# Reshaping a nanobody's loops against a response regulator receiver protein

The target was a response regulator receiver protein from Spirosoma, possibly a single domain of it. The modelled site combined a helix near its N-terminus with a loop and helix near its C-terminus.

Target sequence: MRQATNPLIYVVDDDPYHLELVNYIFRRYHAHCKLRCFNDGTDMLFHLTHQLDRQLPNLILLDWNMPVMAGNHVLELLRMDSQWQSIPVVVLSNSEVDKDRARSYHLGGRAFIAKAETLQELIDTIALILELWLA

Starting nanobody: EVQLVESGGGLVQPGGSLRLSCTTSTSLDEIFRMGWYRQAPGKQRELVASIAHSGSPTYADSMKGRFTISRDNARNTVFLEMNNLTTEDTAVYYCNAQLLGDTFGTTDYWGQGTQVTVSS

This is the structural model for those sequences.
């Protein structure tokens, strides 16, 4: 069964190696998805504000622990726009702090998931995220 | 285990061009990053260019504009096109493949090297 569109996924993470890993996984296992990576939440928001992709992403994968613009600030800005607040956002975090999870959900995050520690775990996590929140 | 075979080296005059090839025993889809390194006599091995699984290239600063890395997935081959060569480009050029490990480190595999000599 073919989907009508190639889903557009935004990934925001300040670690360029992690972005390369995610890109590798999408290209190898989910080649039907169009992936756009940002090392900075500001760059992603610039893309959305100026409609540079001429469509909204179908899903945002957002790193919570970013030094310049933290994930909570990105979520706050996304919910200020009526079109952007409908985009599913899945948060990835090194944090195990319950208040960060609760805050993410309060700000509109769909899920708060611990960052994978192995390649196979990351592959499985991405597959699950796409199954649950990209439909 | 990945085996890498370089070819295309040789003797060329200053200002000349060469195209290096590296054929892999493993599908390029399984390789995290491919690269070209070089080592001149008495110097350390240095990066020349690399290409991510996405096809996105990276170049050492001194190589930009003169060298182009590319790949052909159907032939399991990575290329280095070198233009405007000078005697300072004389070195053994090595193909490199990086495969991801279980804990996100990489394992490097190296070819035997191909000699490039720029001399008038």
């Amino acid at each position: 069964m073919r989907q009508a569109t190639n889903p557009l996924i935004y990934v925001v993470d300040d670690d360029p190696y992690h972005l390369e890993l995610v890109n590798y996984i999408f290209r190898r296992y989910h080649a039907h998805c169009k992936l756009r990576c940002f090392n900075d939440g500001t760059d992603m928001l610039f893309h959305l504000t100026h409609q540079l992709d001429r469509q909204l992403p179908n899903l945002i994968l957002l790193d919570w622990n970013m030094p310049v613009m933290a994930g909570n600030h990105v979520l706050e800005l996304l919910r200020m726009d009526s079109q952007w607040q409908s985009i599913p956002v899945v948060v990835l975090s090194n944090s195990e702090v319950d208040k960060d999870r609760a805050r993410s959900y309060h700000l509109g995050g769909r899920a708060f998931i611990a960052k994978a520690e192995t390649l196979q775990e990351l592959i499985d996590t991405i597959a699950l995220i796409l199954e649950l929140w990209l439909a | 285990e990945v085996q890498l075979v370089e070819s295309g080296g040789g003797l060329v005059q200053p200002g000349g061009s060469l195209r290096l090839s590296c054929t892999t025993s493993t599908s390029l889809d399984e390789i995290f990053r491919m690269g070209w390194y070089r080592q001149a006599p008495g110097k350390q091995r240095e990066l020349v260019a690399s290409i991510a699984h996405s096809g996105s290239p990276t170049y050492a600063d001194s190589m930009k504009g003169r060298f182009t890395i590319s790949r052909d997935n159907a032939r399991n081959t990575v290329f280095l096109e070198m233009n405007n060569l000078t005697t300072e480009d004389t070195a053994v050029y090595y193909c490199n493949a990086q495969l991801l490990g279980d804990t996100f480190g990489t394992t490097d595999y190296w070819g035997q090297g191909t000699q490039v000599t720029v001399s008038s």

All structures and outcomes here were computed, and none was measured in an experiment. Numbering runs sequentially along each chain rather than following an antibody scheme. Each candidate carried replacements in the template, meaning the best nanobody so far.

## CDR2 and the N-terminal helix

With His53→Asn + Ser54→Asp, binding was expected to be stronger than for the starting nanobody, which had no reliable placement on the target. Asn53 lay against target Tyr24 and hydrogen-bonded to Arg27, including through backbone. Asp54 hydrogen-bonded to target Asn23 and rested against Arg27. Short polar side chains plausibly suited this polar stretch, though neither replacement could be credited alone. This candidate became the template.

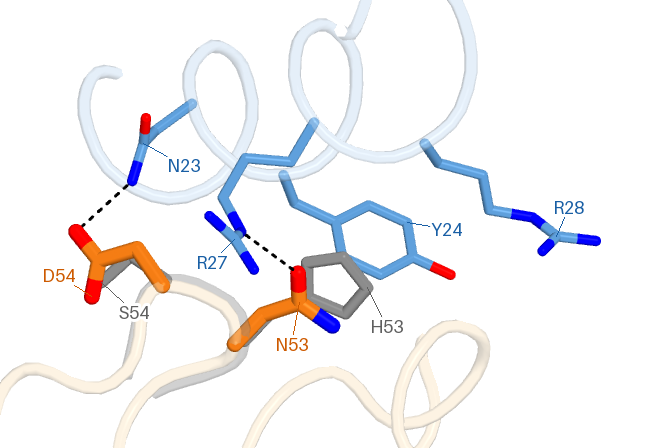
His53→Asn + Ser54→Asp, with old side chains gray, new ones orange, and target Asn23, Tyr24, Arg27 and Arg28 blue. Each close-up shows one of several predicted models, with close polar atoms joined by dashes; a bond that most other predictions lack is treated as absent in the text.

## The hydrophobic patch and its neighbors

The binder carrying Phe32→Tyr + Asp102→Thr fell far short of the template in predicted binding. Phe32 had nestled among target Tyr17, Glu20, Leu21 and Tyr24, while Asp102 had shared a backbone-to-backbone hydrogen bond with target Leu119. The candidate could not be placed reliably. Burying tyrosine's hydroxyl may have been costly, but threonine could also have disturbed CDR3.

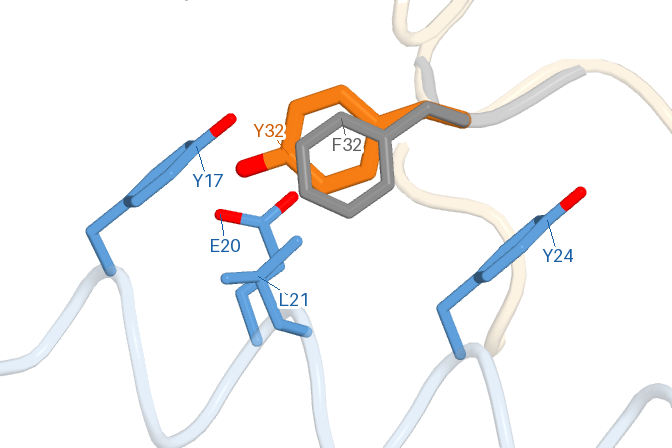
Phe32→Tyr laid onto the earlier pose, beside target Tyr17, Glu20, Leu21 and Tyr24.

The Glu30→Gln + Phe104→Trp mutant looked like a large step backward in the predictions. Glu30 had made a backbone hydrogen bond to target Tyr24. Phe104 had made one to target Tyr17 while filling a patch formed by Leu21, Ala116, Glu117, Thr118, Leu119 and Leu122. No convincing complex remained. Tryptophan was perhaps too bulky, although losing the charge at binder position 30 could also have mattered.

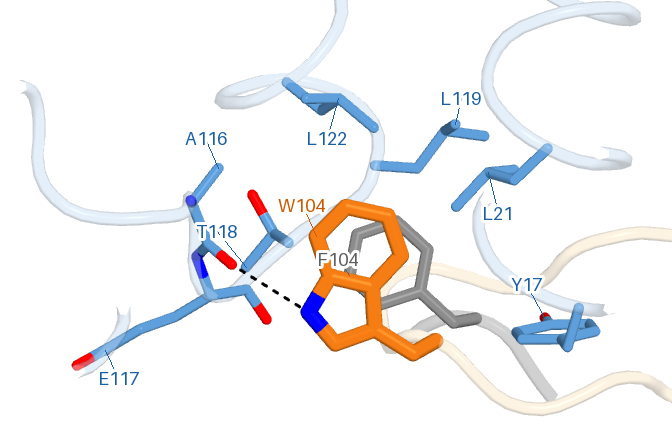
Phe104→Trp beside target Tyr17, Leu21, Leu119 and Leu122.

Computationally, the binder carrying Phe32→Leu bound far less favorably than the template. With the ring against target Tyr17, Glu20, Leu21 and Tyr24 gone, the nanobody had no dependable orientation. Leucine is also hydrophobic, so the ring's size and flat shape probably mattered.

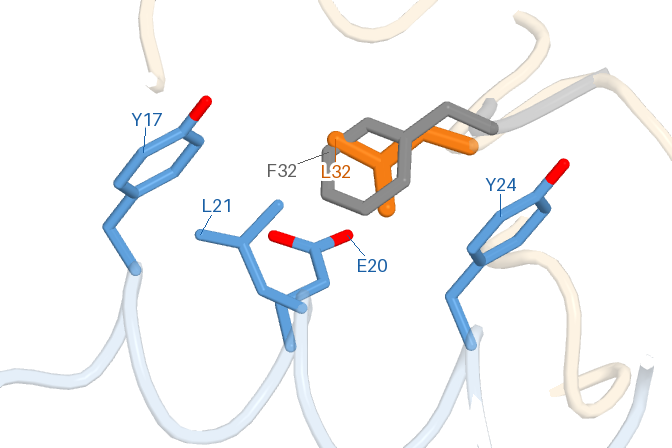
Phe32→Leu among target Tyr17, Glu20, Leu21 and Tyr24.

What Phe104→Thr did was sharply reduce predicted binding, leaving the bound arrangement uncertain. Short, polar threonine presumably could not cover target Leu21, Leu119 and Leu122 as phenylalanine had.

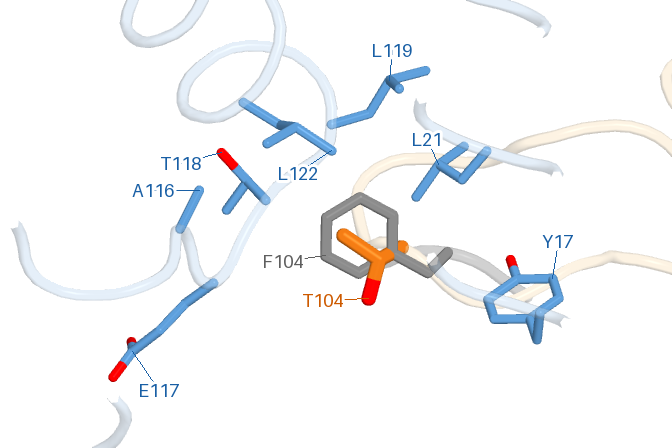
Phe104→Thr near target Leu21, Ala116, Leu119 and Leu122.

For Asp54→Gln + Leu100→Val, binding was expected to be much weaker than the template's. Asp54 had engaged target Asn23 and Arg27, and Leu100 had bridged target Leu21, Tyr24 and Leu119. The candidate lacked a credible placement, and either the longer polar side chain or the shorter hydrophobic one could have spoiled the fit.

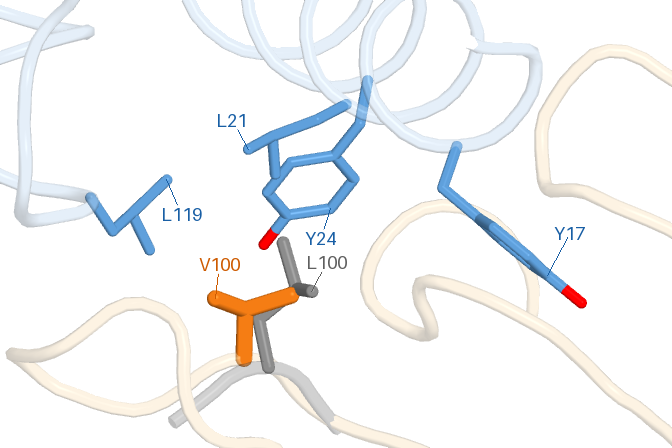
Leu100→Val with target Tyr17, Leu21, Tyr24 and Leu119.

The binder carrying Phe104→Met outperformed the template in predicted binding. Methionine kept the backbone hydrogen bond to target Tyr17 and the packing against Leu21, Glu117, Thr118, Leu119 and Leu122, giving up only Ala116. With no new contact to explain the gain, its flexible chain may simply have fitted more comfortably. This candidate became the template.

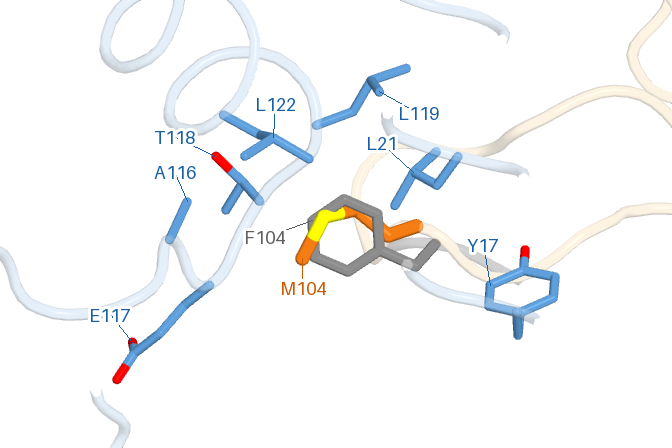
Phe104→Met beside target Tyr17, Leu21, Ala116, Leu119 and Leu122.

## The rim of the interface

The Asp54→Asn + Asp102→Lys mutant looked like a major setback for predicted binding. Asp54 had met target Asn23 and Arg27, and the backbone of Asp102 had paired with target Leu119, but now no trustworthy complex emerged. Both replacements made the binder more positive, which may have been unwelcome at a site bearing arginines.

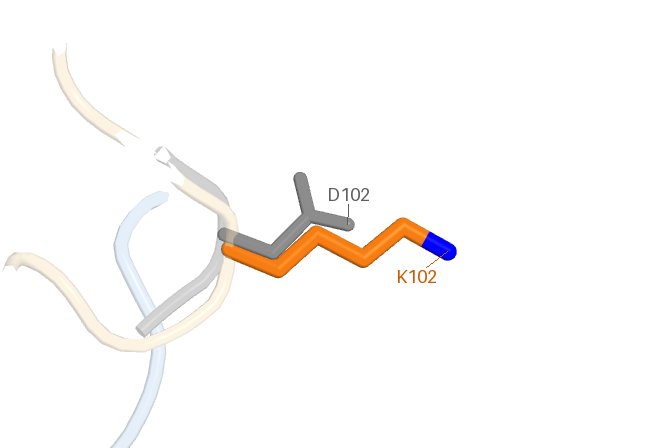
Asp102→Lys, with no target residue close enough to draw.

Computationally, Asp29→Glu + Thr106→Ala bound unfavorably compared with the template. Before and after, binder position 29 only grazed target Tyr24 and Arg28, and position 106 only grazed target Tyr17. These contacts did not explain the loss.

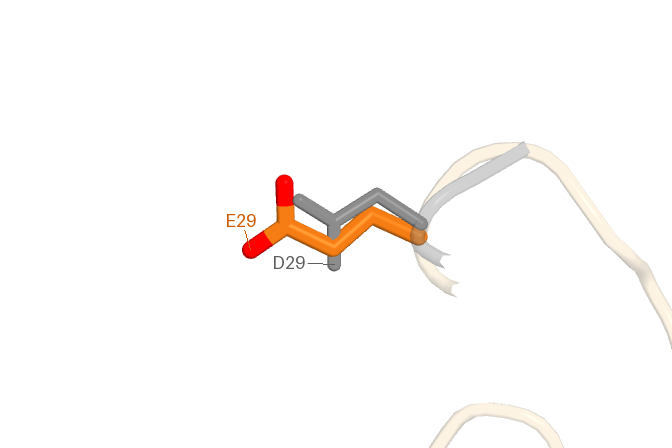
Asp29→Glu, with no target residue within drawing range.

What Ile31→Ala + Gly101→Met did was boost predicted binding. Binder position 31 still just brushed target Tyr24, as position 101 did target Leu119, so the contacts offered no reason for the gain. Both replacements were carried forward into the new template.

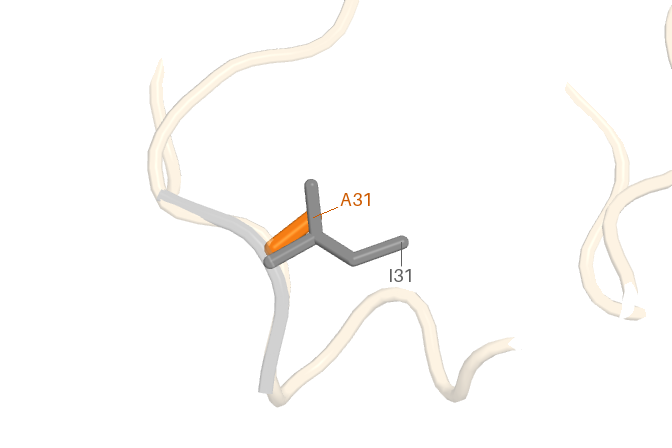
Ile31→Ala, with no target residue near enough to appear.

For the Ala31→Ile reversal, binding was expected to be weaker than the template's. Contact with target Tyr24 stayed marginal, but because binder Met101 remained, this candidate isolated a benefit of alanine at position 31. The smaller side chain may have let CDR1 settle more easily.

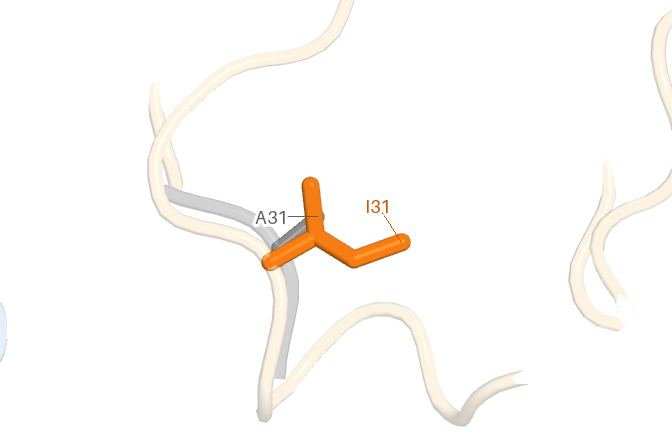
Ala31→Ile, with the target too distant to draw.

## Along CDR3 and the neighboring loops

The binder carrying Met104→Leu + Gly105→Glu roughly matched the template in predicted binding. Leucine preserved methionine's backbone hydrogen bond to target Tyr17 and its packing partners, while binder position 105 hardly reached Tyr17 in either form. The patch apparently accepted another medium-sized aliphatic side chain. The template was kept.

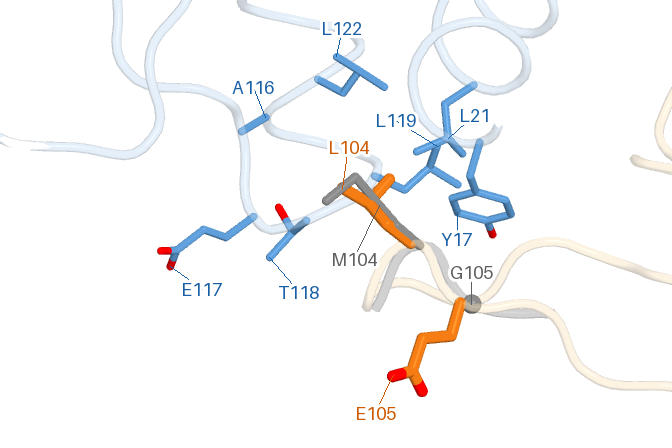
Met104→Leu + Gly105→Glu near target Tyr17, Leu21, Leu119 and Leu122.

The Met101→Ala + Met104→Leu mutant looked like a wash in the predictions. Binder position 101 remained at the fringe of target Leu119, and Leu104 again reproduced methionine's contacts. That supported leucine as an alternative there, though the template did not change.

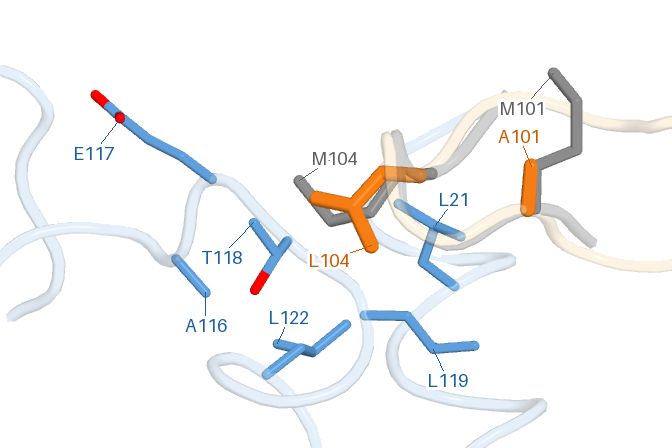
Met101→Ala + Met104→Leu near target Leu21, Thr118, Leu119 and Leu122.

Computationally, Asp54→Asn bound less favorably than the template. Aspartate's hydrogen bond to target Asn23 and packing against Arg27 dwindled to glancing contacts. Binder Arg71 also no longer sat close to target Arg27, but relief from that like-charge pairing evidently did not compensate. Because asparagine is nearly aspartate's shape, the negative charge probably helped hold CDR2 against the helix.

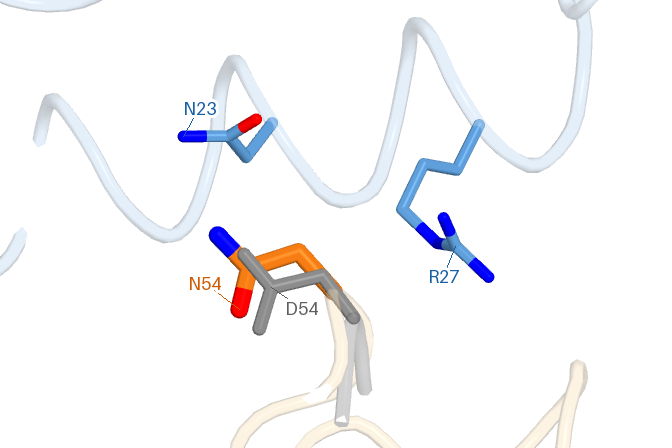
Asp54→Asn beside target Asn23 and Arg27.

The effect of Leu100→Val + Gly105→Ala was to cut predicted binding severely. Valine still met target Leu21 and Leu119 but lost leucine's reach to Tyr24. Binder position 105 continued to skim target Tyr17, against which binder Thr106 now packed. The lost Tyr24 contact was the likelier cause, although valine was never tested alone.

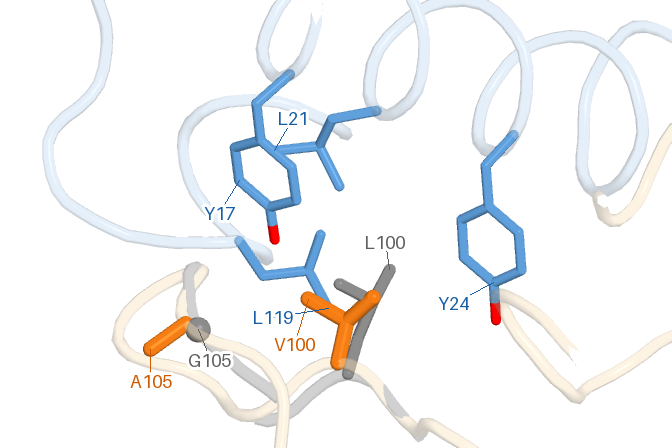
Leu100→Val + Gly105→Ala with target Tyr17, Leu21, Tyr24 and Leu119.

For Met101→Ala, binding was expected to be on par with that of the template, which was retained. Either side chain made only faint contact with target Leu119, suggesting that methionine's length contributed little here.

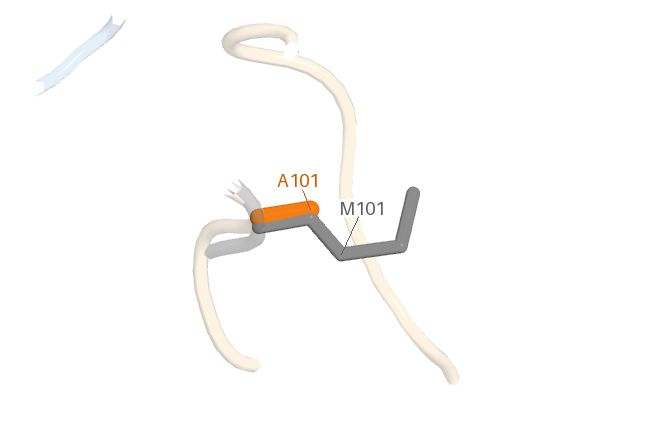
Met101→Ala, with no target residue close enough to show.

The binder carrying Asp29→Gln + Phe32→Leu greatly underperformed the template in predicted binding and had no reliable placement. Asp29 had scarcely met target Tyr24 and Arg28, whereas Phe32 had pressed against target Tyr17, Glu20, Leu21 and Tyr24. Since Phe32→Leu alone had been very damaging earlier, losing the ring was probably enough.

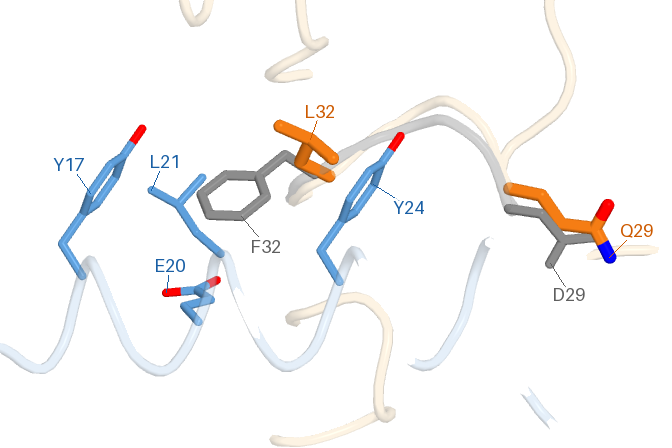
Asp29→Gln + Phe32→Leu laid onto the earlier pose, beside target Tyr17, Glu20, Leu21 and Tyr24.

## The whole interface

The best design carried Ile31→Ala + His53→Asn + Ser54→Asp + Gly101→Met + Phe104→Met. It was predicted to bind far better than the starting nanobody, with moderate confidence in its modelled interface.

Final sequence: EVQLVESGGGLVQPGGSLRLSCTTSTSLDEAFRMGWYRQAPGKQRELVASIANDGSPTYADSMKGRFTISRDNARNTVFLEMNNLTTEDTAVYYCNAQLLMDTMGTTDYWGQGTQVTVSS

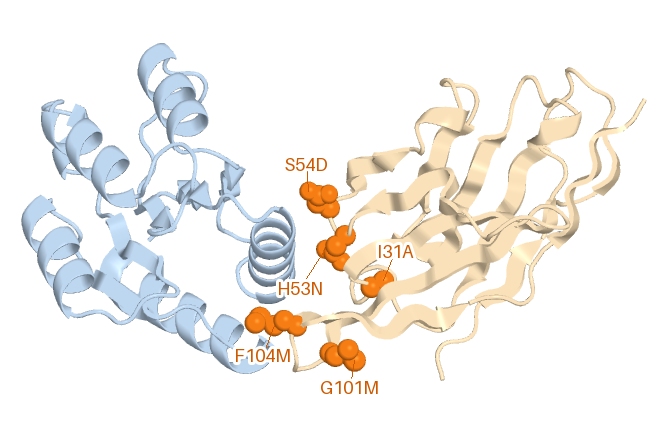
The final complex, with the target pale blue, the binder pale orange, and side chains that differ from the start as orange spheres.

The predictions favored a well-fitted hydrophobic center. Binder position 32 called for phenylalanine against target Tyr17, Leu21 and Tyr24, and position 100 appeared to need leucine's reach between target Tyr24 and Leu119. At binder position 104, methionine suited the patch around target Leu21, Leu119 and Leu122, with leucine apparently comparable.

Around that center, they favored short polar side chains in CDR2, with Asn53 and negatively charged Asp54 facing target Arg27, and alanine over isoleucine at binder position 31. The final model also held salt bridges from binder Glu30 to target Arg28 and from binder Arg33 to target Glu20, plus the backbone bond from binder Asp102 to target Leu119, though none was probed in isolation.

The clearest things to avoid in the binder were leucine at 32, threonine at 104 and neutralizing Asp54. Tyrosine at 32, valine at 100, tryptophan at 104 and replacing Asp29 or Asp102 were also suspect, but the predictions disfavored them only in combination with other replacements.